Student: The target is the HTH-type transcriptional regulator RutR from Roseobacteraceae.

Target sequence: MSTKPDPAERYLDLATTRFSELGFHGVSLALVAKDAGVTKQAVLHYFRSKERLYAEVLNRLAVRLLAEIDATAAPTPAQRLIAYFSAYATGAVANPEDARLVVRALLDSDAQARSWPLKPYLDTLTDLALQTPRWQSASREEALAGLYQLIGAIQYFAISAPTLSGMYGKTSFDEVQGALTDDFRKLIQGFAIP

Starting minibinder: SAAEREAAEIGREADRLQEIVLRLRTREVAPEASRAMYQYNQVAPLVAEAEENGDYSPEVMAEIREHFRELVRLVREFLRAHRRAERRRAA

Backbone model:
């Protein structure tokens, strides 16, 4: 019940931003310590290595992603899936830090794949999808493949904004973003209801 | 070895506890479920890493035991919250 900010949580917050921006290899415990205004030893007190700090950052993200499904309420499985992905897409476009971190984690290390606990999140979405009219006769593998494609489309667009805006200019990119947002709405609706 | 057998037993029990939390979790007990699942995700990789490296040194085992004890505590907290939520729905 401490009202004082937990140093470990502060270091996790700073590390999350840095891992999102730079990837695993671009971050050091010294960088996190500098951001926090403390010594590297203060960070080491809570996190024994960069690998352990990264694993905790990924753990916190995975648990949050799962909790967001649980927090979504709707009268039917199809409506629940649409509501979840609509909020997910809106959030990812507005603040791509989580999407960027997911993509980084997928690229950074095969050794970390065993420790990144995304499976319960994907399994929960798959269970929900199989209860919808679109997927109720599909195999789990087919539903998961569809989910992964939808997640990927949203994430890829969310992280692409600085690059695409730089390539095409802000005005042209804003038009692409508007068109793609409308397309996501249609994709999400069609994913759950044929 | 005895340490190796202990780590494997901890891994199996941790997996069982996570399955319980995943099966019983609801919106009403999401915070308790999240804390328990976060702690499972601390335990499971430590056991897997020990197995992969063949490293069951006292330092490794102490860390595994410490995180496992916390997992058990958090799952008990979750189960209490789950039972309270069930009683509220029944009332």
């Amino acid at each position: 019940m401490s009202t004082k900010p937990d140093p470990a949580e502060r270091y996790l917050d700073l590390a999350t931003t840095r891992f999102s921006e730079l990837g695993f290899h671009g971050v050091s415990l010294a960088l996190v310590a500098k951001d926090a205004g403390v010594t590297k030893q203060a960070v080491l007190h809570y996190f024994r290595s960069k690998e352990r700090l990264y694993a905790e950052v990924l753990n916190r993200l995975a648990v949050r992603l799962l909790a967001e499904i649980d927090a979504t309420a709707a009268p039917t499985p199809a409506q629940r899936l649409i509501a979840y992905f609509s909020a997910y897409a809106t959030g990812a476009v507005a603040n791509p830090e989580d999407a960027r971190l997911v993509v980084r984690a997928l690229l950074d290390s095969d050794a970390q794949a065993r420790s990144w606990p995304l499976k319960p999140y994907l399994d929960t979405l798959t269970d929900l999808a199989l209860q919808t009219p679109r997927w109720q006769s599909a195999s789990r593998e087919e539903a998961l493949a569809g989910l992964y494609q939808l997640i990927g489309a949203i994430q890829y667009f969310a992280i692409s904004a600085p690059t695409l805006s730089g390539m095409y200019g802000k005005t042209s990119f804003d038009e692409v973003q508007g068109a793609l947002t409308d397309d996501f709405r249609k994709l999400i609706q069609g994913f759950a209801i044929p | 070895s005895a340490a190796e057998r202990e780590a494997a037993e901890i891994g199996r029990e941790a997996d069982r506890l996570q399955e319980i939390v995943l099966r019983l979790r609801t919106r009403e007990v999401a915070p308790e479920a999240s804390r328990a699942m976060y702690q499972y995700n601390q335990v499971a990789p430590l056991v897997a890493e020990a197995e992969e490296n063949g490293d069951y040194s006292p330092e490794v085992m102490a860390e595994i035991r410490e995180h496992f004890r916390e997992l058990v505590r958090l799952v008990r907290e979750f189960l209490r919250a789950h039972r309270r939520a069930e009683r509220r729905r029944a009332a």

All structures and changes in binding here are computed predictions, unconfirmed by measurement.

What happens when the binder takes Leu22→Phe, Asn41→Ser, Ala48→Lys and Glu63→Asp?

Tutor: A large predicted loss. In the starting binder, Leu22 rests against target Pro120, Asn41 hydrogen-bonds to target Asn59, and Glu63 forms salt bridges with target Arg48 and Arg52. The mutant cannot be placed reliably, and no single mutation can be blamed.

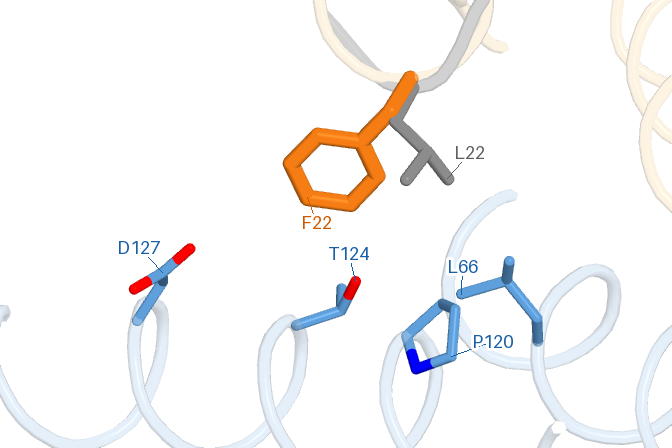
Leu22→Phe overlaid on the earlier pose near target Pro120 and Thr124, with the old side chain gray, the new one orange and target residues blue. The close-ups each come from a single predicted structure, whose polar contacts are dashed; the discussion ignores those that don't recur across predictions.

Student: And Asn41→Arg alone?

Tutor: It ranks far worse, with no dependable pose. This helix 2 asparagine fits against target Asn59 and Pro117, where a long, charged arginine probably cannot reproduce its close hydrogen bond.

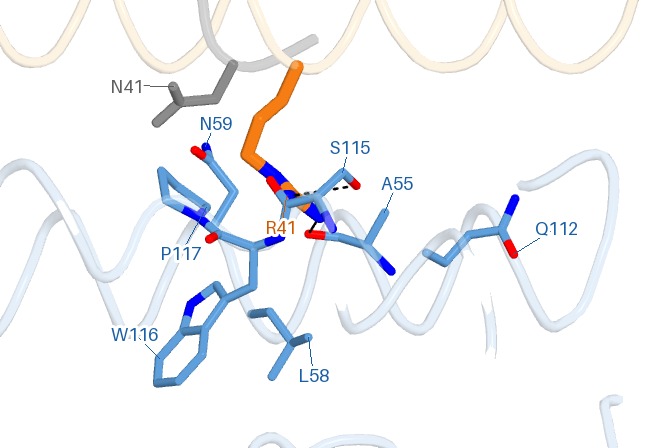
Asn41→Arg near target Asn59 and Pro117.

Student: What about Arg25→His, Ser34→Met, Asn41→Leu and Pro45→Asn?

Tutor: That is computed to be very unfavorable. The binder's loop residue Arg25 normally pairs with target Asp70 and hydrogen-bonds to target Thr124. Replacing both it and Asn41 plausibly removes polar anchors, though the new pose is too uncertain to tell.

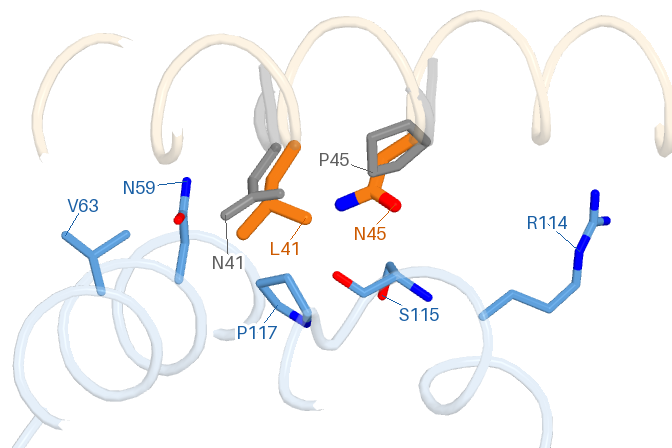
Asn41→Leu and Pro45→Asn overlaid on the earlier pose near target Asn59 and Ser115.

Student: How do Arg27→Trp, Ser34→Met, Gln42→Asn and Ala48→Asp fare?

Tutor: The mutant is far inferior by the score and has no trustworthy pose. The original residues at most graze the target, so their contacts don't explain it.

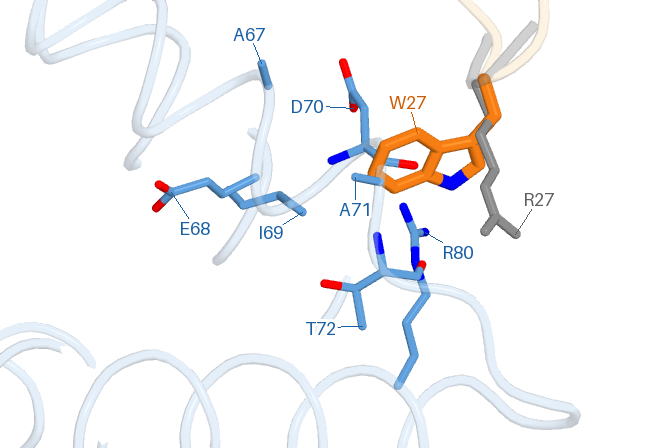
Arg27→Trp overlaid on the earlier pose near target Asp70 and Ala71.

Student: What does Gln42→Arg do?

Tutor: It brings a large predicted gain and becomes the running best. Gln42, on helix 2, only brushes target Glu56 and Asn59. Arginine has the reach and positive charge to form a salt bridge with that glutamate, and binder Tyr38 now packs against it too.

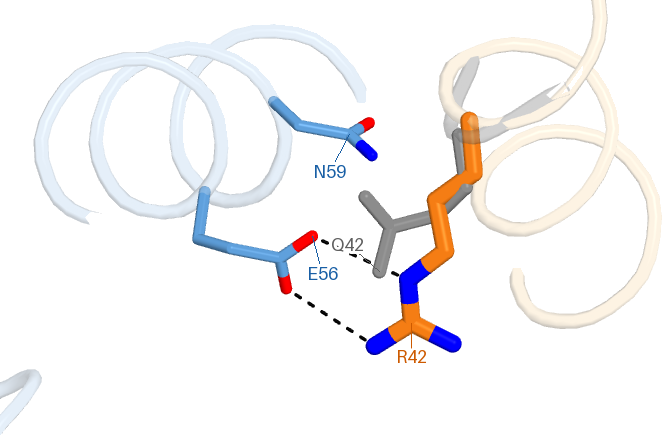
Gln42→Arg near target Glu56 and Asn59.

Student: With Arg42 kept, what about Glu13→Leu and Tyr38→Leu?

Tutor: They are predicted to destabilize the complex greatly, leaving its pose unresolved. Glu13 has no stable contact, but Tyr38 hydrogen-bonds to target Glu56 and lies across target Asn59, Arg60 and Val63. Losing that ring is the likelier cause.

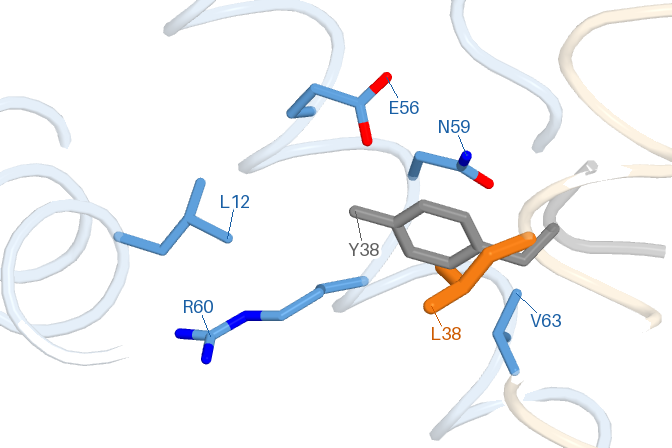
Tyr38→Leu near target Glu56, Asn59, Arg60 and Val63.

Student: And Arg27→Pro, Ser34→Glu, Tyr38→Leu and Glu52→Arg?

Tutor: This mutant ranks worse. Leu38 stays against target Asn59 and Val63 but gives up target Glu56 and Arg60. Glu34 gains packing on that valine, apparently too little to compensate, while binder positions 27 and 52 remain marginal.

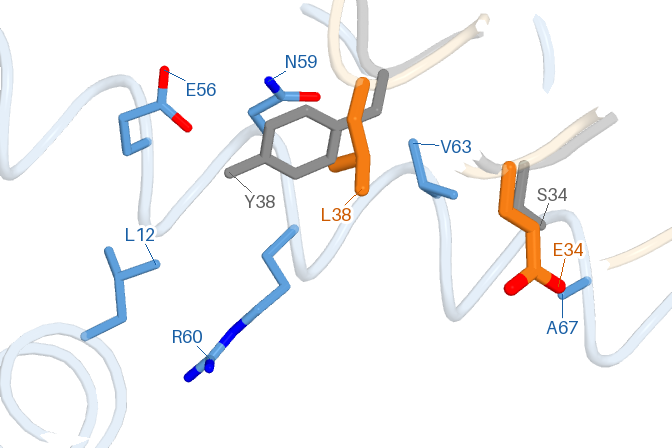
Tyr38→Leu and Ser34→Glu near target Asn59 and Val63.

Student: What comes of Tyr38→Trp with Arg42→His?

Tutor: A large predicted loss, without a reliable pose. Both original residues engage target Glu56. Histidine is short and mostly neutral, so it probably forfeits the salt bridge, and tryptophan may fit poorly.

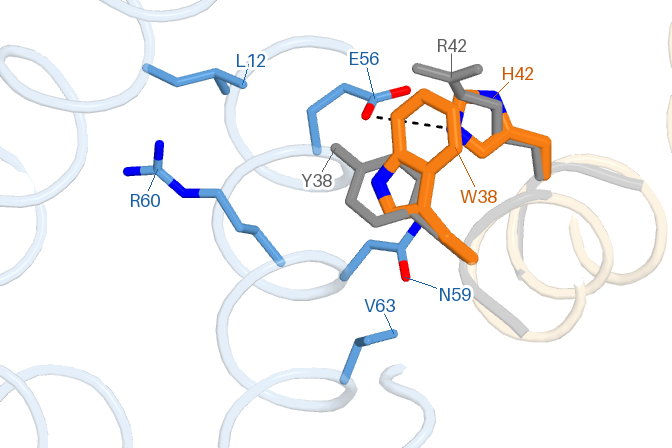
Tyr38→Trp and Arg42→His near target Glu56 and Asn59.

Student: How about Arg27→Trp and Met37→Phe?

Tutor: The pair ranks far worse. Phe37 sits against target Leu66 as methionine does, and Trp27 still only skims target Asp70. Such similar contacts leave the drop unexplained.

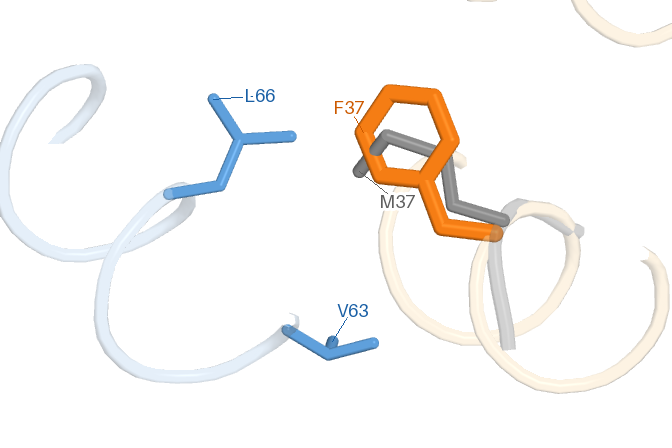
Met37→Phe near target Val63 and Leu66.

Student: What of Arg25→Lys with Leu46→Arg?

Tutor: It is computed to be unfavorable. Lys25 keeps the salt bridge to target Asp70 but loses target Leu66 and Thr124, suggesting that arginine's broad end group supplies more than charge. Arg46 also loses a faint contact with target Arg52, so either mutation could contribute.

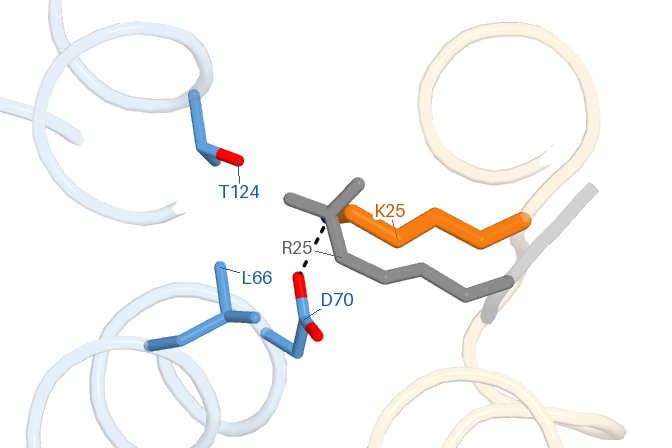
Arg25→Lys near target Leu66, Asp70 and Thr124.

Student: And Arg27→Ala, Tyr38→Phe, Asn41→His and Val47→Met?

Tutor: Far inferior by the score, with no convincing placement. Phe38 lacks the hydroxyl that bonds to target Glu56, and His41 may miss the bond to target Asn59, but their effects can't be separated.

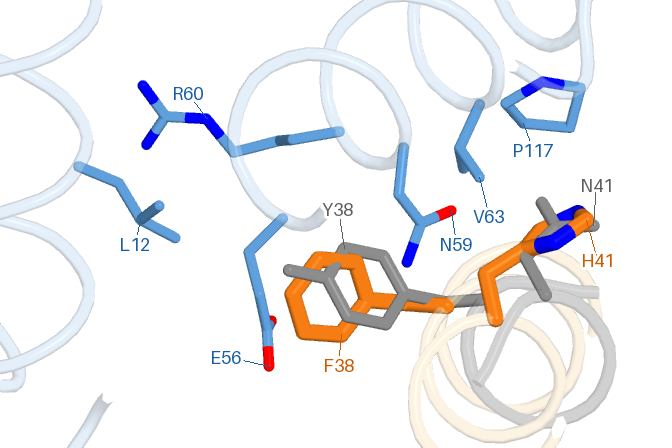
Tyr38→Phe and Asn41→His near target Glu56, Asn59 and Pro117.

Student: What does Ala33→Trp do alone?

Tutor: It is predicted to destabilize the complex strongly. Ala33, on helix 2, makes no lasting contact, whereas tryptophan reaches target Leu66 and Ala67, and binder Met37 gains packing too. These added contacts don't account for the loss.

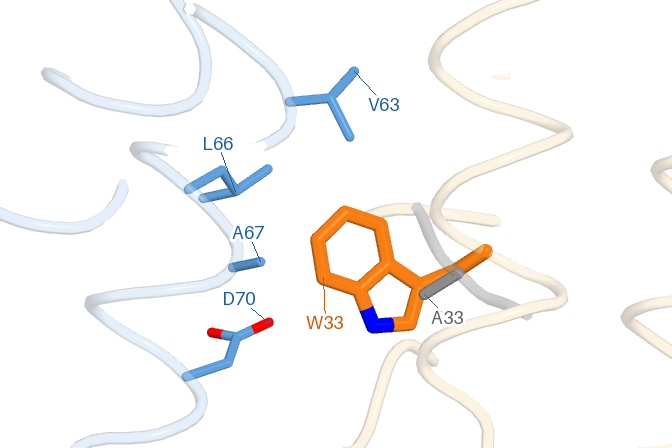
Ala33→Trp near target Leu66 and Ala67.

Student: And Ala33→Trp with Ser34→Glu, Tyr40→Arg and Pro45→Phe?

Tutor: A predicted gain, and all four enter the running best. Where Pro45 has no steady partner, Phe45 spreads against target Arg52, Ala55 and Gln112, and binder Glu49 gains a salt bridge to that arginine. Trp33 meets target Leu66, Ala67 and Asp70, Glu34 leans on target Val63, and Arg40 grazes target Pro117. Since Trp33 alone is unfavorable, its companions presumably matter, perhaps the ring at 45, but none is isolated.

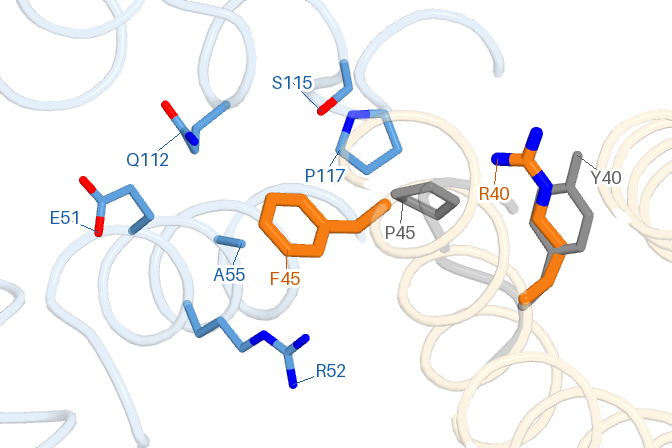
Pro45→Phe and Tyr40→Arg near target Arg52, Ala55, Gln112 and Pro117.

Student: From there, what about Leu46→Asp and Glu49→Gln?

Tutor: The ranking is essentially unchanged, so the running best stays. Gln49 loses the salt bridge to target Arg52 while Asp46 forms one, which looks like an even trade.

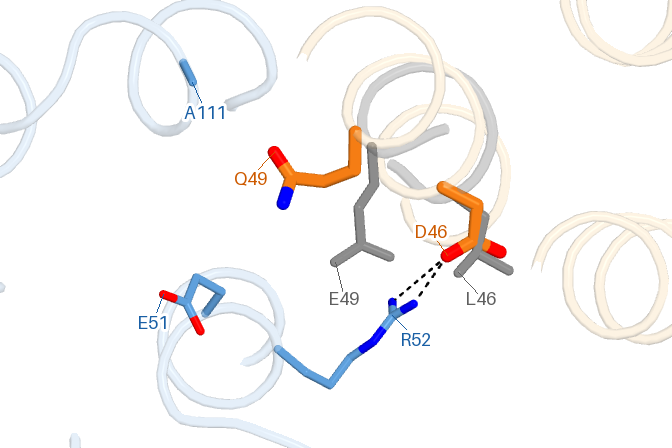
Glu49→Gln and Leu46→Asp near target Glu51 and Arg52.

Student: How do Arg25→Lys, Asn41→Glu, Phe45→Met and Glu49→Leu fare?

Tutor: They are computed to be highly unfavorable, and no clear pose emerges. The replaced residues hold target Asp70, Asn59 and Arg52, so several anchors may weaken at once.

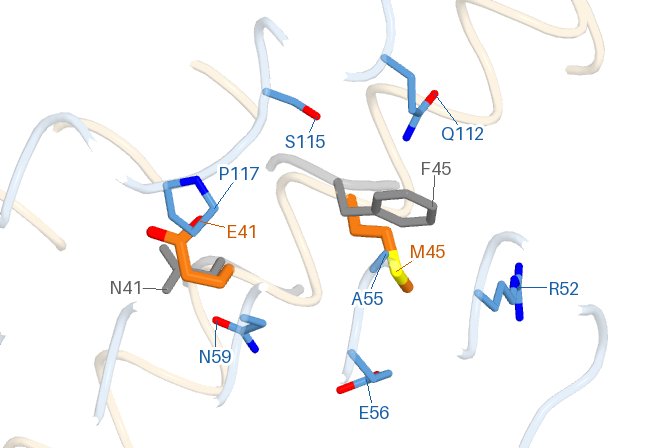
Phe45→Met and Asn41→Glu near target Arg52, Ala55 and Asn59.

Student: What do Glu13→Leu and Tyr38→Leu do on the current running best?

Tutor: Here they rank better, and both are carried forward. Leu13 makes no stable contact. Leu38 keeps the backbone hydrogen bond to target Asn59 and packs against it and target Val63, while losing target Glu56 and Arg60. That doesn't explain the gain, but the same pair ranks far worse on the earlier background, so the intervening mutations may make tyrosine dispensable.

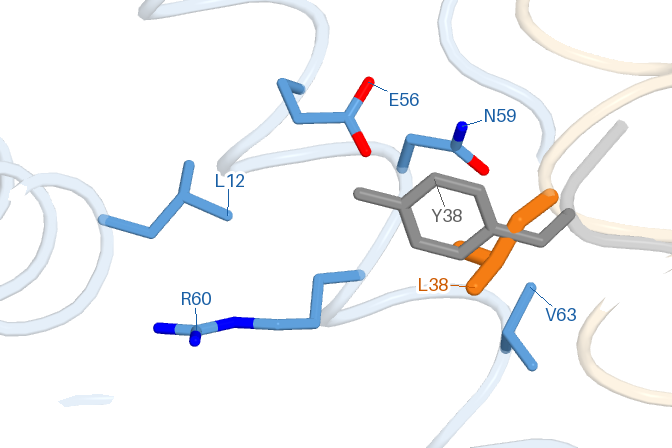
Tyr38→Leu near target Glu56, Asn59 and Val63.

Student: And Arg25→Glu?

Tutor: A predicted loss. Glutamate loses the arginine's hold on target Leu66, Asp70 and Thr124, probably because the aspartate repels it. Binder Leu22 and Arg27 lose their packing too, although binder Thr26 picks up a hydrogen bond to that aspartate.

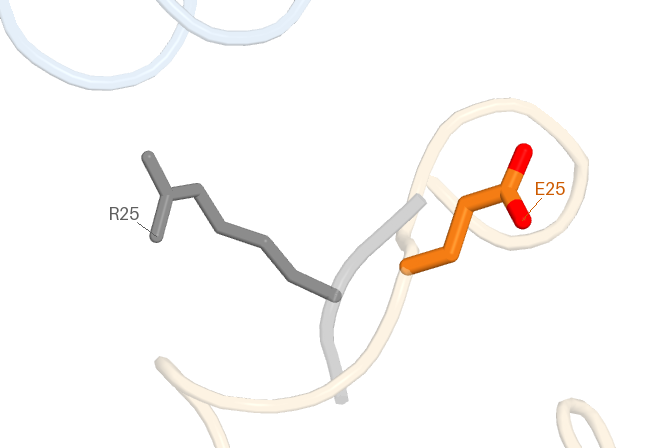
Arg25→Glu with the old binder overlaid on the new pose and no target residue close enough to draw.

Student: What about Gln18→Leu, Leu38→Asn, Arg42→Lys and Glu52→Gln?

Tutor: That mutant is far inferior by the score. Asn38 only brushes target Asn59 and Val63, Lys42 touches target Glu56 without a salt bridge, and Gln52 loosens from target Ala111. Binder Asn41 also loses its hydrogen bond, so the cost may be shared along helix 2.

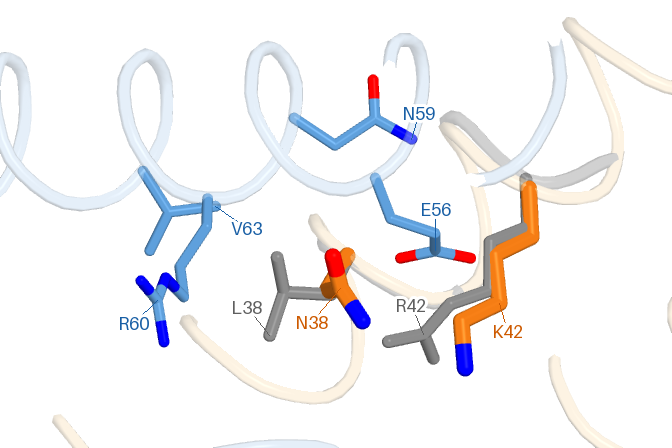
Leu38→Asn and Arg42→Lys near target Glu56, Asn59 and Val63.

Student: Which design is best overall?

Tutor: The one carrying Glu13→Leu, Ala33→Trp, Ser34→Glu, Tyr38→Leu, Tyr40→Arg, Gln42→Arg and Pro45→Phe. It ranks far better than the start, with a confidently predicted interface.

Final sequence: SAAEREAAEIGRLADRLQEIVLRLRTREVAPEWERAMLQRNRVAFLVAEAEENGDYSPEVMAEIREHFRELVRLVREFLRAHRRAERRRAA

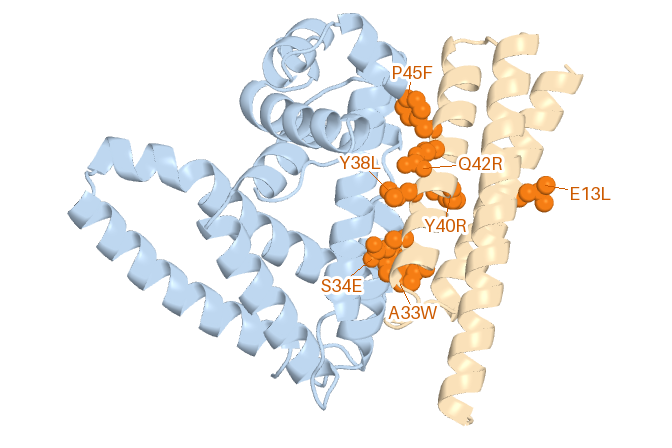
The whole final complex, with the target pale blue, the binder pale orange and side chains that differ from the start as orange spheres.

Student: So what does this target want from a binder?

Tutor: The predictions favor matched charges around a closely packed helix 2. The clearest evidence is for arginine at binder position 42 facing target Glu56, arginine at 25 facing target Asp70 and Thr124, and a compact asparagine at 41 bonding to target Asn59. Acidic side chains at binder 63 and at 49 or 46 complement target Arg52.

For packing, they favor binder Phe45 by target Arg52 and Ala55, Trp33 by target Leu66 and Glu34 by target Val63, though only as part of a group, while binder Leu22 and Met37 cover target Pro120. Position 38 prefers tyrosine without that group and accepts leucine with it.

They argue against reversing the charge at 25, placing arginine at 41 or adding Trp33 alone. Lysine at 25 or 42 is also a doubtful substitute, though it appears only alongside other mutations. More contacts need not mean stronger predicted binding, so each mutation has to be judged in the design that carries it.